The starting design is a 120-residue nanobody that sits against an XRE-family helix-turn-helix transcriptional regulator from Actinomycetes, using all three CDR loops and part of its framework.

Target: MSSSSALGEFLRSRRARIKPEEMGLGSGMRRRRVSGLRREELAPLVGVSVGYYTRLEQGQSPNVSDQVLEAIARVLRLDDEERDHLHRLARAGASGLVSAAV

Starting design: QVQLVESGGGLVQAGGSLRLSCAASGFTSSINMMGWYRQAPGKQRELVAAIRINGGTYYADFVEGRFTISRGNAKNTVYLQMNSLSVEDTAVYYCATYVIISRYPGRFYWGQGTQVTVSS

Predicted structure:
Amino acid sequence: MSSSSALGEFLRSRRARIKPEEMGLGSGMRRRRVSGLRREELAPLVGVSVGYYTRLEQGQSPNVSDQVLEAIARVLRLDDEERDHLHRLARAGASGLVSAAV
Amino acid sequence: QVQLVESGGGLVQAGGSLRLSCAASGFTSSINMMGWYRQAPGKQRELVAAIRINGGTYYADFVEGRFTISRGNAKNTVYLQMNSLSVEDTAVYYCATYVIISRYPGRFYWGQGTQVTVSS
Repeated sequence: MSSSSALGEFLRSRRARIKPEEMGLGSGMRRRRVSGLRREELAPLVGVSVGYYTRLEQGQSPNVSDQVLEAIARVLRLDDEERDHLHRLARAGASGLVSAAV
Repeated sequence: QVQLVESGGGLVQAGGSLRLSCAASGFTSSINMMGWYRQAPGKQRELVAAIRINGGTYYADFVEGRFTISRGNAKNTVYLQMNSLSVEDTAVYYCATYVIISRYPGRFYWGQGTQVTVSS
């Protein structure tokens, strides 16, 4: 309900797009569930807690660092345009919450 | 030469315990995360537990407090203590490292896997 943030929607869609086999998670002839990358799978790779990442997707982390955004871009295999979009979305959210902290 | 050497798997009765070990060598860059994944017949490979370079740990929900990941004294060594094992824990357990070598997507390196079989 409260997750109408453009950042959260973008992150969820890109996470859902990840094919587990590209990371070695579903390789071979064994049955596999075709799903995107779960938050608990992504968060350790980015270097943040699952709780922090969840709040980020919910638009509740206005101070996300460039380093975290770059790690997310690598894990989610974003191309250059998507990476730029991620940074713009993160700034728009931060601008709305922390503009008074200049 | 990159190597991940796993040990500690085997046959154990339900309710029993096993300790898995993994030593990673041949890496020239810092390993961002080491962890354990498992794959049971007919299922996808799934994260069991991981430990980040900064010490933070992660556990899958199905672990339910039964497993503990830890670092060894030797650099790039991790352990998985598995207690209260049940038949549902039967799987091949893989050691994995996640390494960022460049500014592009990080890379997983995988061990050959060690079989854990839990008998009733």

The binder's CDR1 and CDR2 cover the target from P44 to V50. CDR3 reaches target M23, L45 and the stretch around R74, while the framework rests on target G24 and L25. Numbering is sequential along each chain, not an antibody scheme.

All structures and effects on binding here are computed, not measured. Each round mutates the best design so far, and only improvements carry forward.

Could Y98L and F108L cost the binder some grip? Both CDR3 rings touch target L45, with Y98 also meeting V75 and F108 meeting M23.

Prediction: Yes, the grip loosens. No reliable pose emerges, but two leucines may be too small to cover this hydrophobic patch.

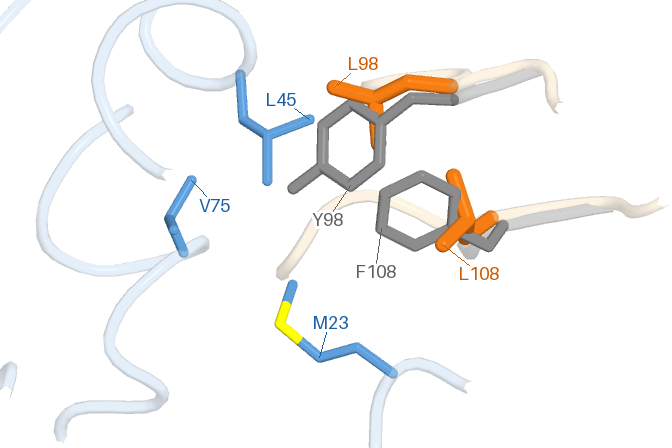
Y98L and F108L laid onto the earlier pose by target M23, L45 and V75, with old side chains gray, new ones orange and target residues blue. Dashes in these pictures mark polar contacts in a single prediction; a bond that most other predictions lack is treated as absent in the text.

Following M33W and Y98M, how does the binder compare with the start? M33 in CDR1 lies against target P44 and L45, and Y98 against L45 and V75.

Prediction: It binds worse, and its placement is uncertain. Tryptophan may crowd the target helix, or the tyrosine ring may be missed.

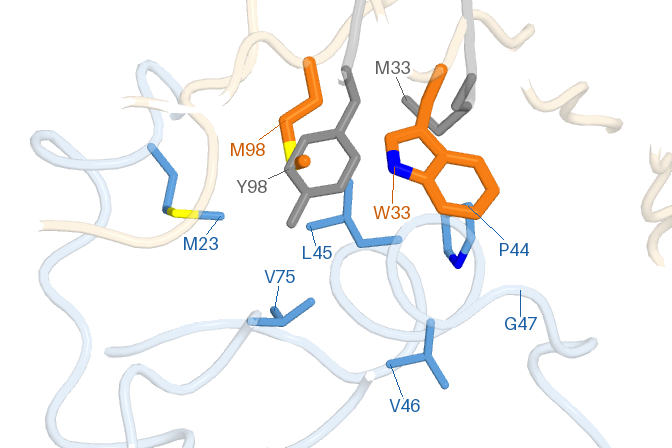
M33W and Y98M near target M23, P44, L45 and V75.

Is the R52V, F108W variant a poorer binder? R52 in CDR2 touches target G47 and V48, hydrogen-bonding to the latter's backbone, while F108 covers target M23 and L45.

Prediction: Yes, a poorer binder, with no dependable pose. Valine's side chain cannot hydrogen-bond and tryptophan adds bulk, so either could be responsible.

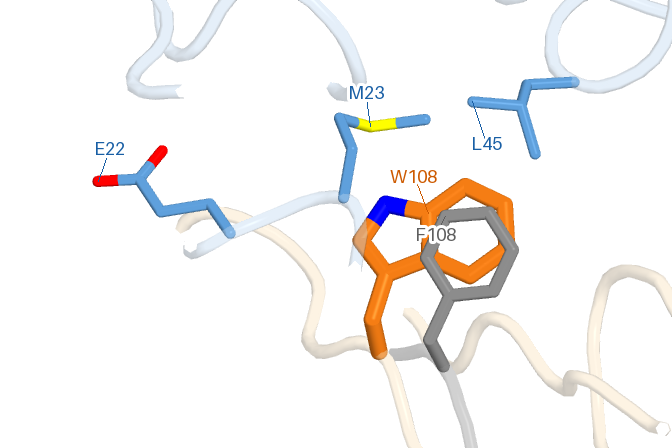
F108W beside target E22, M23 and L45.

Is R52M with Y58Q worth synthesizing for tighter binding? In CDR2, R52 bonds to the target's V48 backbone and Y58 leans on target P44 and V50.

Prediction: Probably not; binding looks unchanged. M52 touches target P44 and G47, while Q58 keeps the tyrosine's partners and bonds to the target's E40 backbone. One hydrogen bond may offset the loss of another.

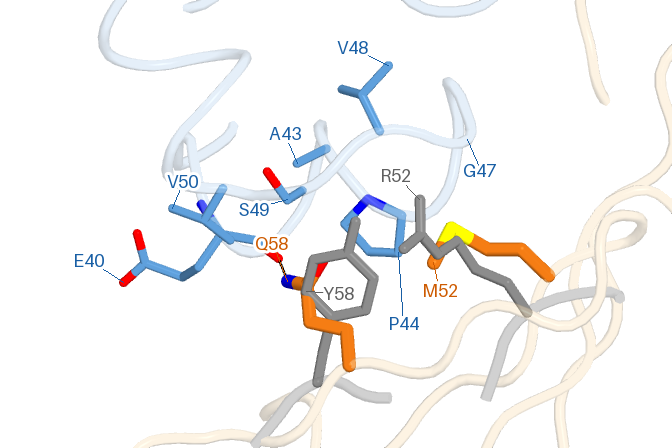
R52M and Y58Q among target E40, P44, G47 and V50.

Could Y58G and Y98E weaken the binder's hold? These tyrosines rest on target P44 and V50, and on L45 and V75, respectively.

Prediction: Yes, the hold weakens. The pose is unresolved, but removing one ring and putting a charge against hydrophobic residues could both be costly.

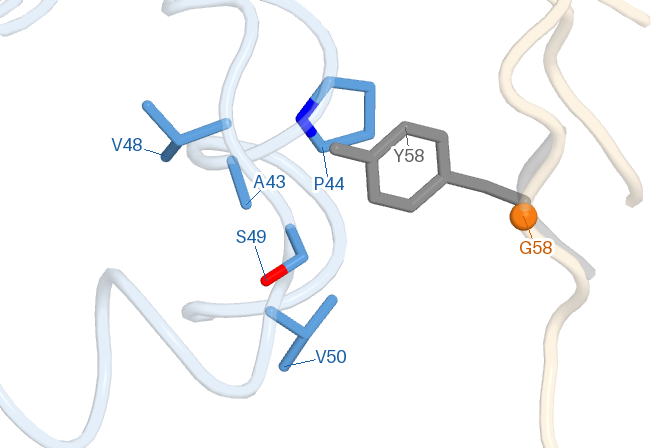
Y58G laid onto the earlier pose near target P44 and V50.

How does binding compare after M33V and F108W? Both original residues touch target L45, with M33 also on P44 and F108 on M23.

Prediction: It is worse than at the start, and no placement is trustworthy. F108W has now shared in two setbacks, hinting that it is too bulky, though it is never tested alone.

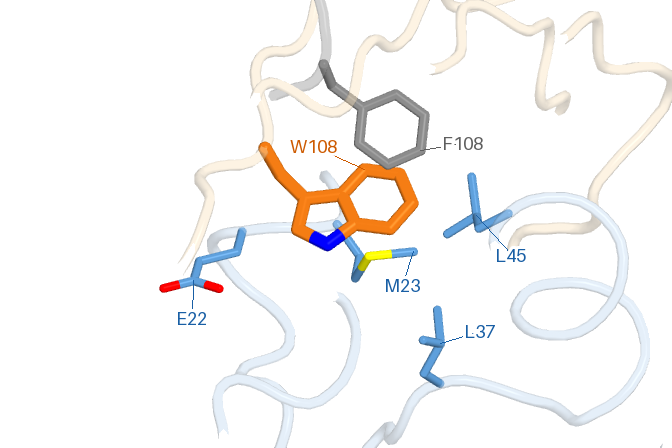
F108W with target E22, M23, L37 and L45.

Do G56M and F108M make a poorer binder? G56 in CDR2 has no lasting target contact, while F108 sits on target M23 and L45.

Prediction: No, a better one, and both mutations carry forward. M108 touches only target M23, and M56 finds no steady partner. Binder R52 gains a bond to the target's L45 backbone, while Y58 leaves target V50. A flexible methionine at 108 may let the loops settle, but credit cannot be divided between the mutations.

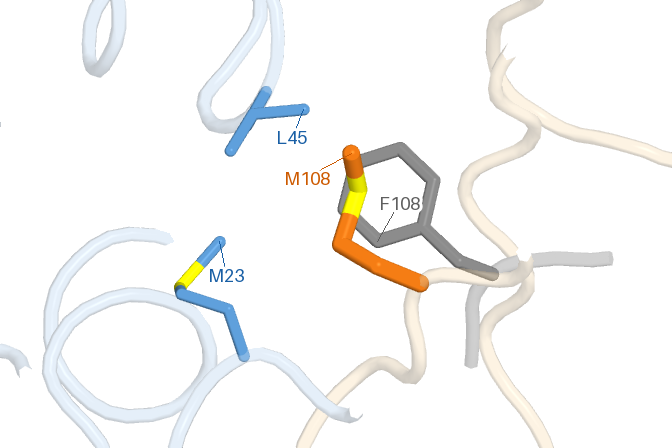
F108M next to target M23 and L45.

Is adding Y58W and P105Y worthwhile for tighter binding? Y58 now touches target A43, P44 and V48, bonding to the V48 backbone, and P105 in CDR3 meets target R77.

Prediction: Yes, binding looks far better, and this becomes the best design so far. W58 keeps those contacts and adds target G47, while Y105 stays on R77. Binder M56 reaches target S49, and R103 gains a backbone hydrogen bond with target R83. Tryptophan plausibly helps by offering a broader ring that still donates a hydrogen bond, though P105Y may contribute.

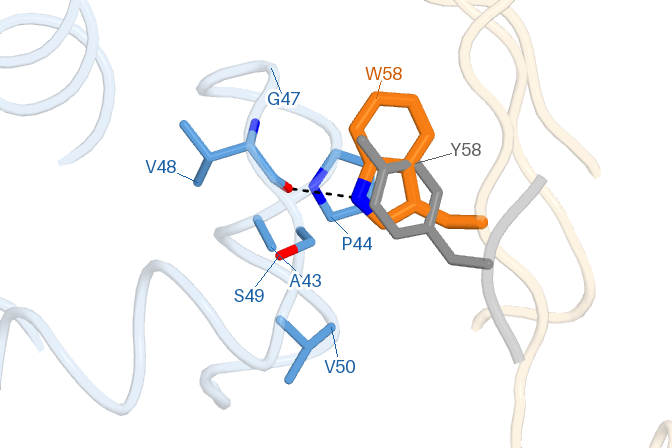
Y58W against target A43, P44, G47 and V48.

Could M33V and I100T cost this new design some grip? M33 rests on target P44, and I100 in CDR3 on target R74.

Prediction: Yes, the grip loosens. V33 shifts to target L45, and T100 only grazes R74. Both smaller side chains probably supply less hydrophobic contact.

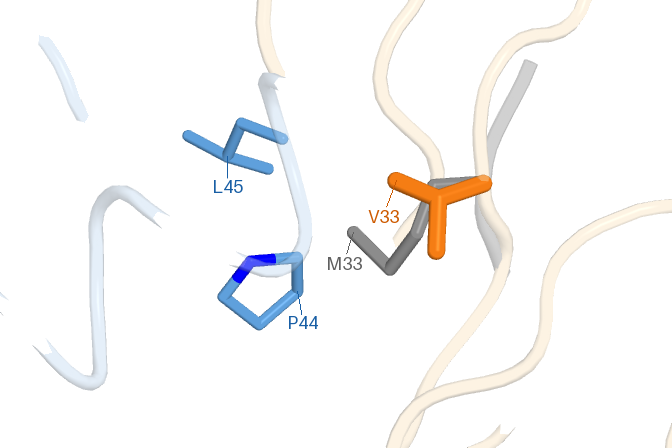
M33V beside target P44 and L45.

Following W58M and I100R, how does the binder compare with the best design so far? W58 spans target A43, P44, G47 and V48, and I100 touches target R74.

Prediction: It binds far worse. M58 loses target A43 and the V48 hydrogen bond, and binder M56 loses its contacts. R100 still meets target R74, but the two positive charges likely repel. New contacts elsewhere do not compensate.

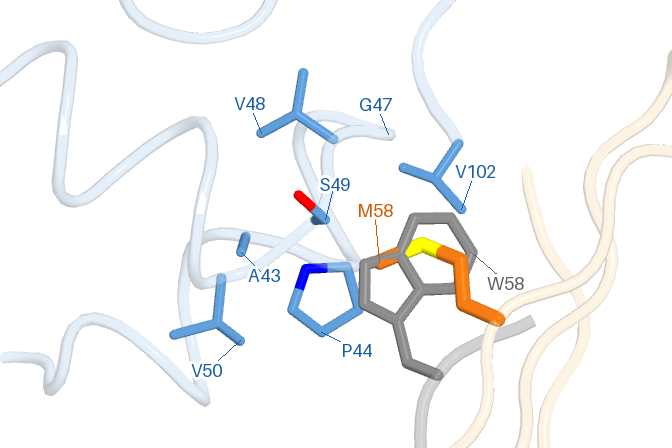
W58M near target A43, P44, G47 and V48.

Is the W58M, S102D variant a poorer binder? W58 bonds to the target's V48 backbone, whereas S102 in CDR3 just brushes target R74.

Prediction: Yes, far poorer, with no clear pose. A second large drop involving W58M suggests that the tryptophan matters.

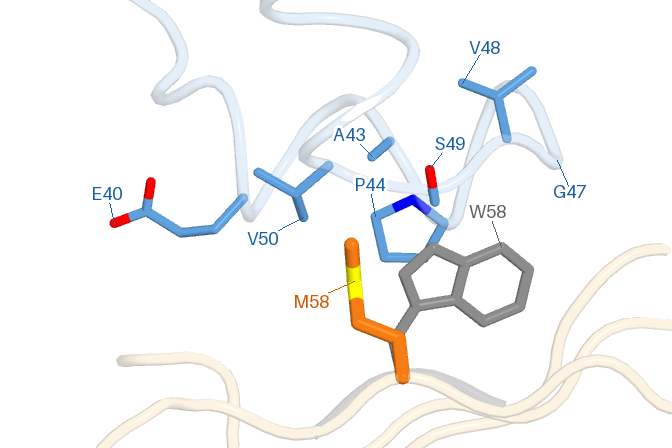
W58M laid onto the earlier pose by target A43, P44 and V48.

Is R103W with M108W worth making for tighter binding? R103 has a backbone hydrogen bond with target R83, and M108 touches target M23.

Prediction: No, it probably binds far worse. Its contacts cannot be read reliably, but crowding at 108 would fit both earlier tryptophan variants there.

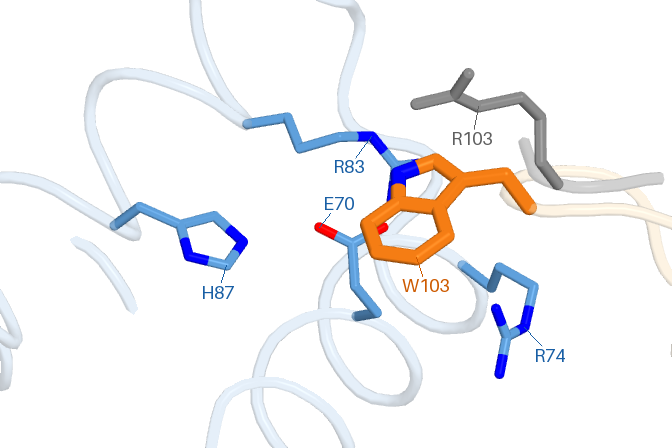
R103W laid onto the earlier pose among target E70, R74, R83 and H87.

Could M56L and W58I loosen the binder's hold? M56 lies on target V48 and S49, beside the patch from A43 to V48 that W58 covers.

Prediction: Yes, the hold loosens. L56 merely skims target G47, and I58 keeps only P44. These branched side chains seem to lack the reach, and isoleucine cannot replace the hydrogen bond.

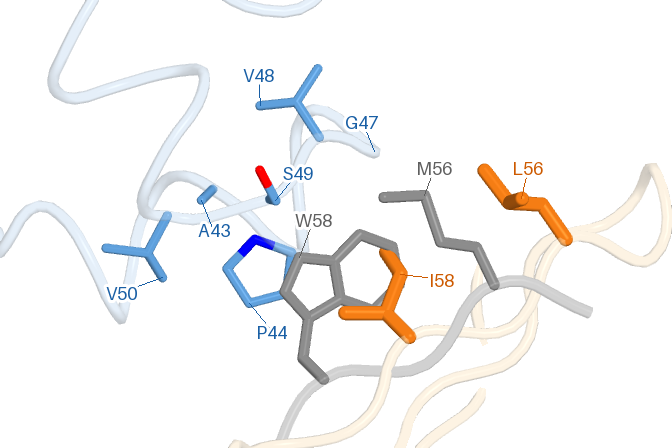
M56L and W58I by target P44, G47, V48 and S49.

How does binding compare after S102D and Y105V? S102 lightly touches target R74, and Y105 lies against target R77.

Prediction: It is comparable, so neither mutation is kept. V105 leaves R77 and grazes target R74, while binder D102 and R103 gain backbone hydrogen bonds with R74. These may balance the lost packing.

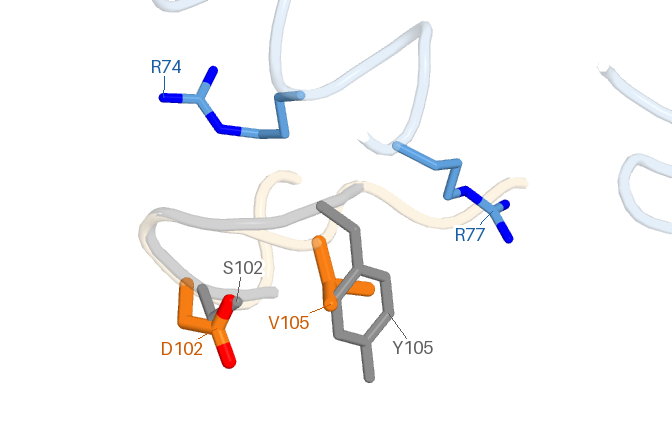
S102D and Y105V with target R74 and R77.

Do R52L and Y105F make a poorer binder? R52 bonds to the backbone of target P44 and L45 and touches G47, while Y105 meets target R77.

Prediction: Yes, far poorer. The binder adopts a different pose, with L52 on target E41 and L45 and F105 just reaching target S49. The arginine's bonds may help orient this design, although the lost tyrosine hydroxyl could also matter.

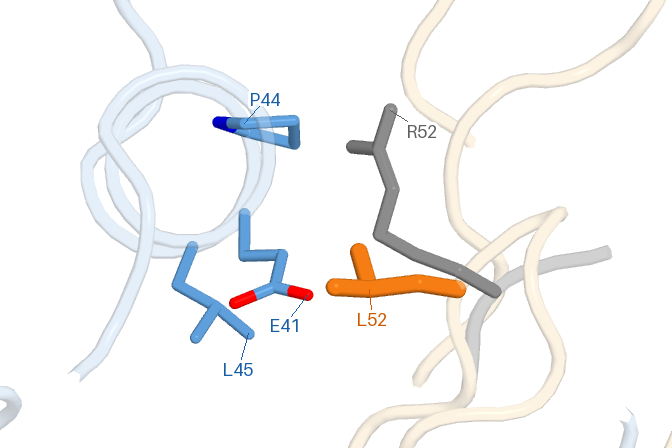
R52L near target E41, P44 and L45, with the old binder laid onto the new pose.

Is M56Y with I100W worth synthesizing for tighter binding? M56 contacts target V48 and S49, and I100 contacts target R74.

Prediction: No, it probably binds far worse. Y56 has no stable partner. W100 reaches target R74 and V75, but framework residues Y37 and R45 lose their contacts around target G24 and L25. The added bulk may pry that edge away, despite gains elsewhere.

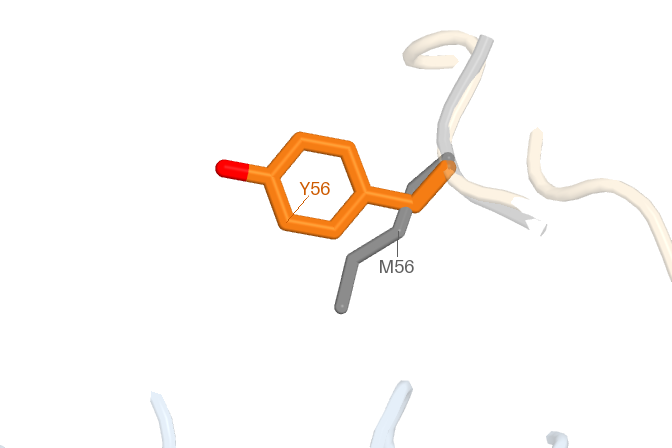
M56Y, with the old binder laid onto the new pose and no target residue close enough to draw.

The best design overall carries G56M, Y58W, P105Y and F108M, and is predicted to bind far better than the start, with a confidently modelled interface.

Final design: QVQLVESGGGLVQAGGSLRLSCAASGFTSSINMMGWYRQAPGKQRELVAAIRINGMTWYADFVEGRFTISRGNAKNTVYLQMNSLSVEDTAVYYCATYVIISRYYGRMYWGQGTQVTVSS

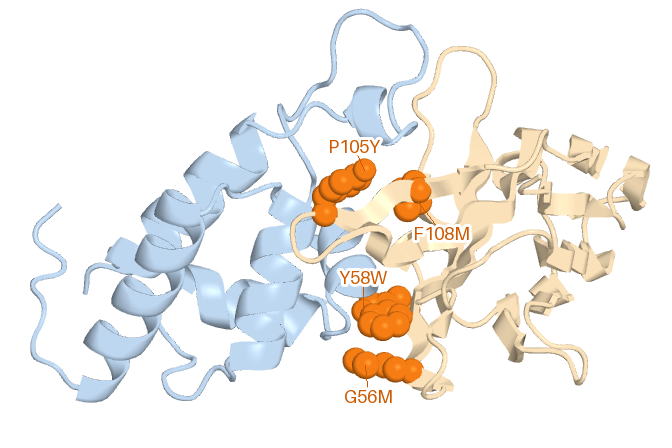
The final complex, with the target pale blue, the binder pale orange and side chains that differ from the start as orange spheres.

What does this target want from a binder? The predictions favor hydrophobic cover and backbone hydrogen bonds along target A43 to S49. The binder supplies these through a broad, hydrogen-bonding ring at 58, arginine at 52 and flexible methionines at 33 and 56. In CDR3, they favor tyrosine at 98 on target L45, isoleucine at 100 on R74 and methionine at 108 on M23, while 102 and 105 look more tolerant. Framework Y37, R45 and W110 hold the edge around target L25.

Because mutations came in pairs, each preference is an inference. The predictions argue against shrinking W58, replacing Y98, putting tryptophan at 108, or placing positive charge or extra bulk at 100.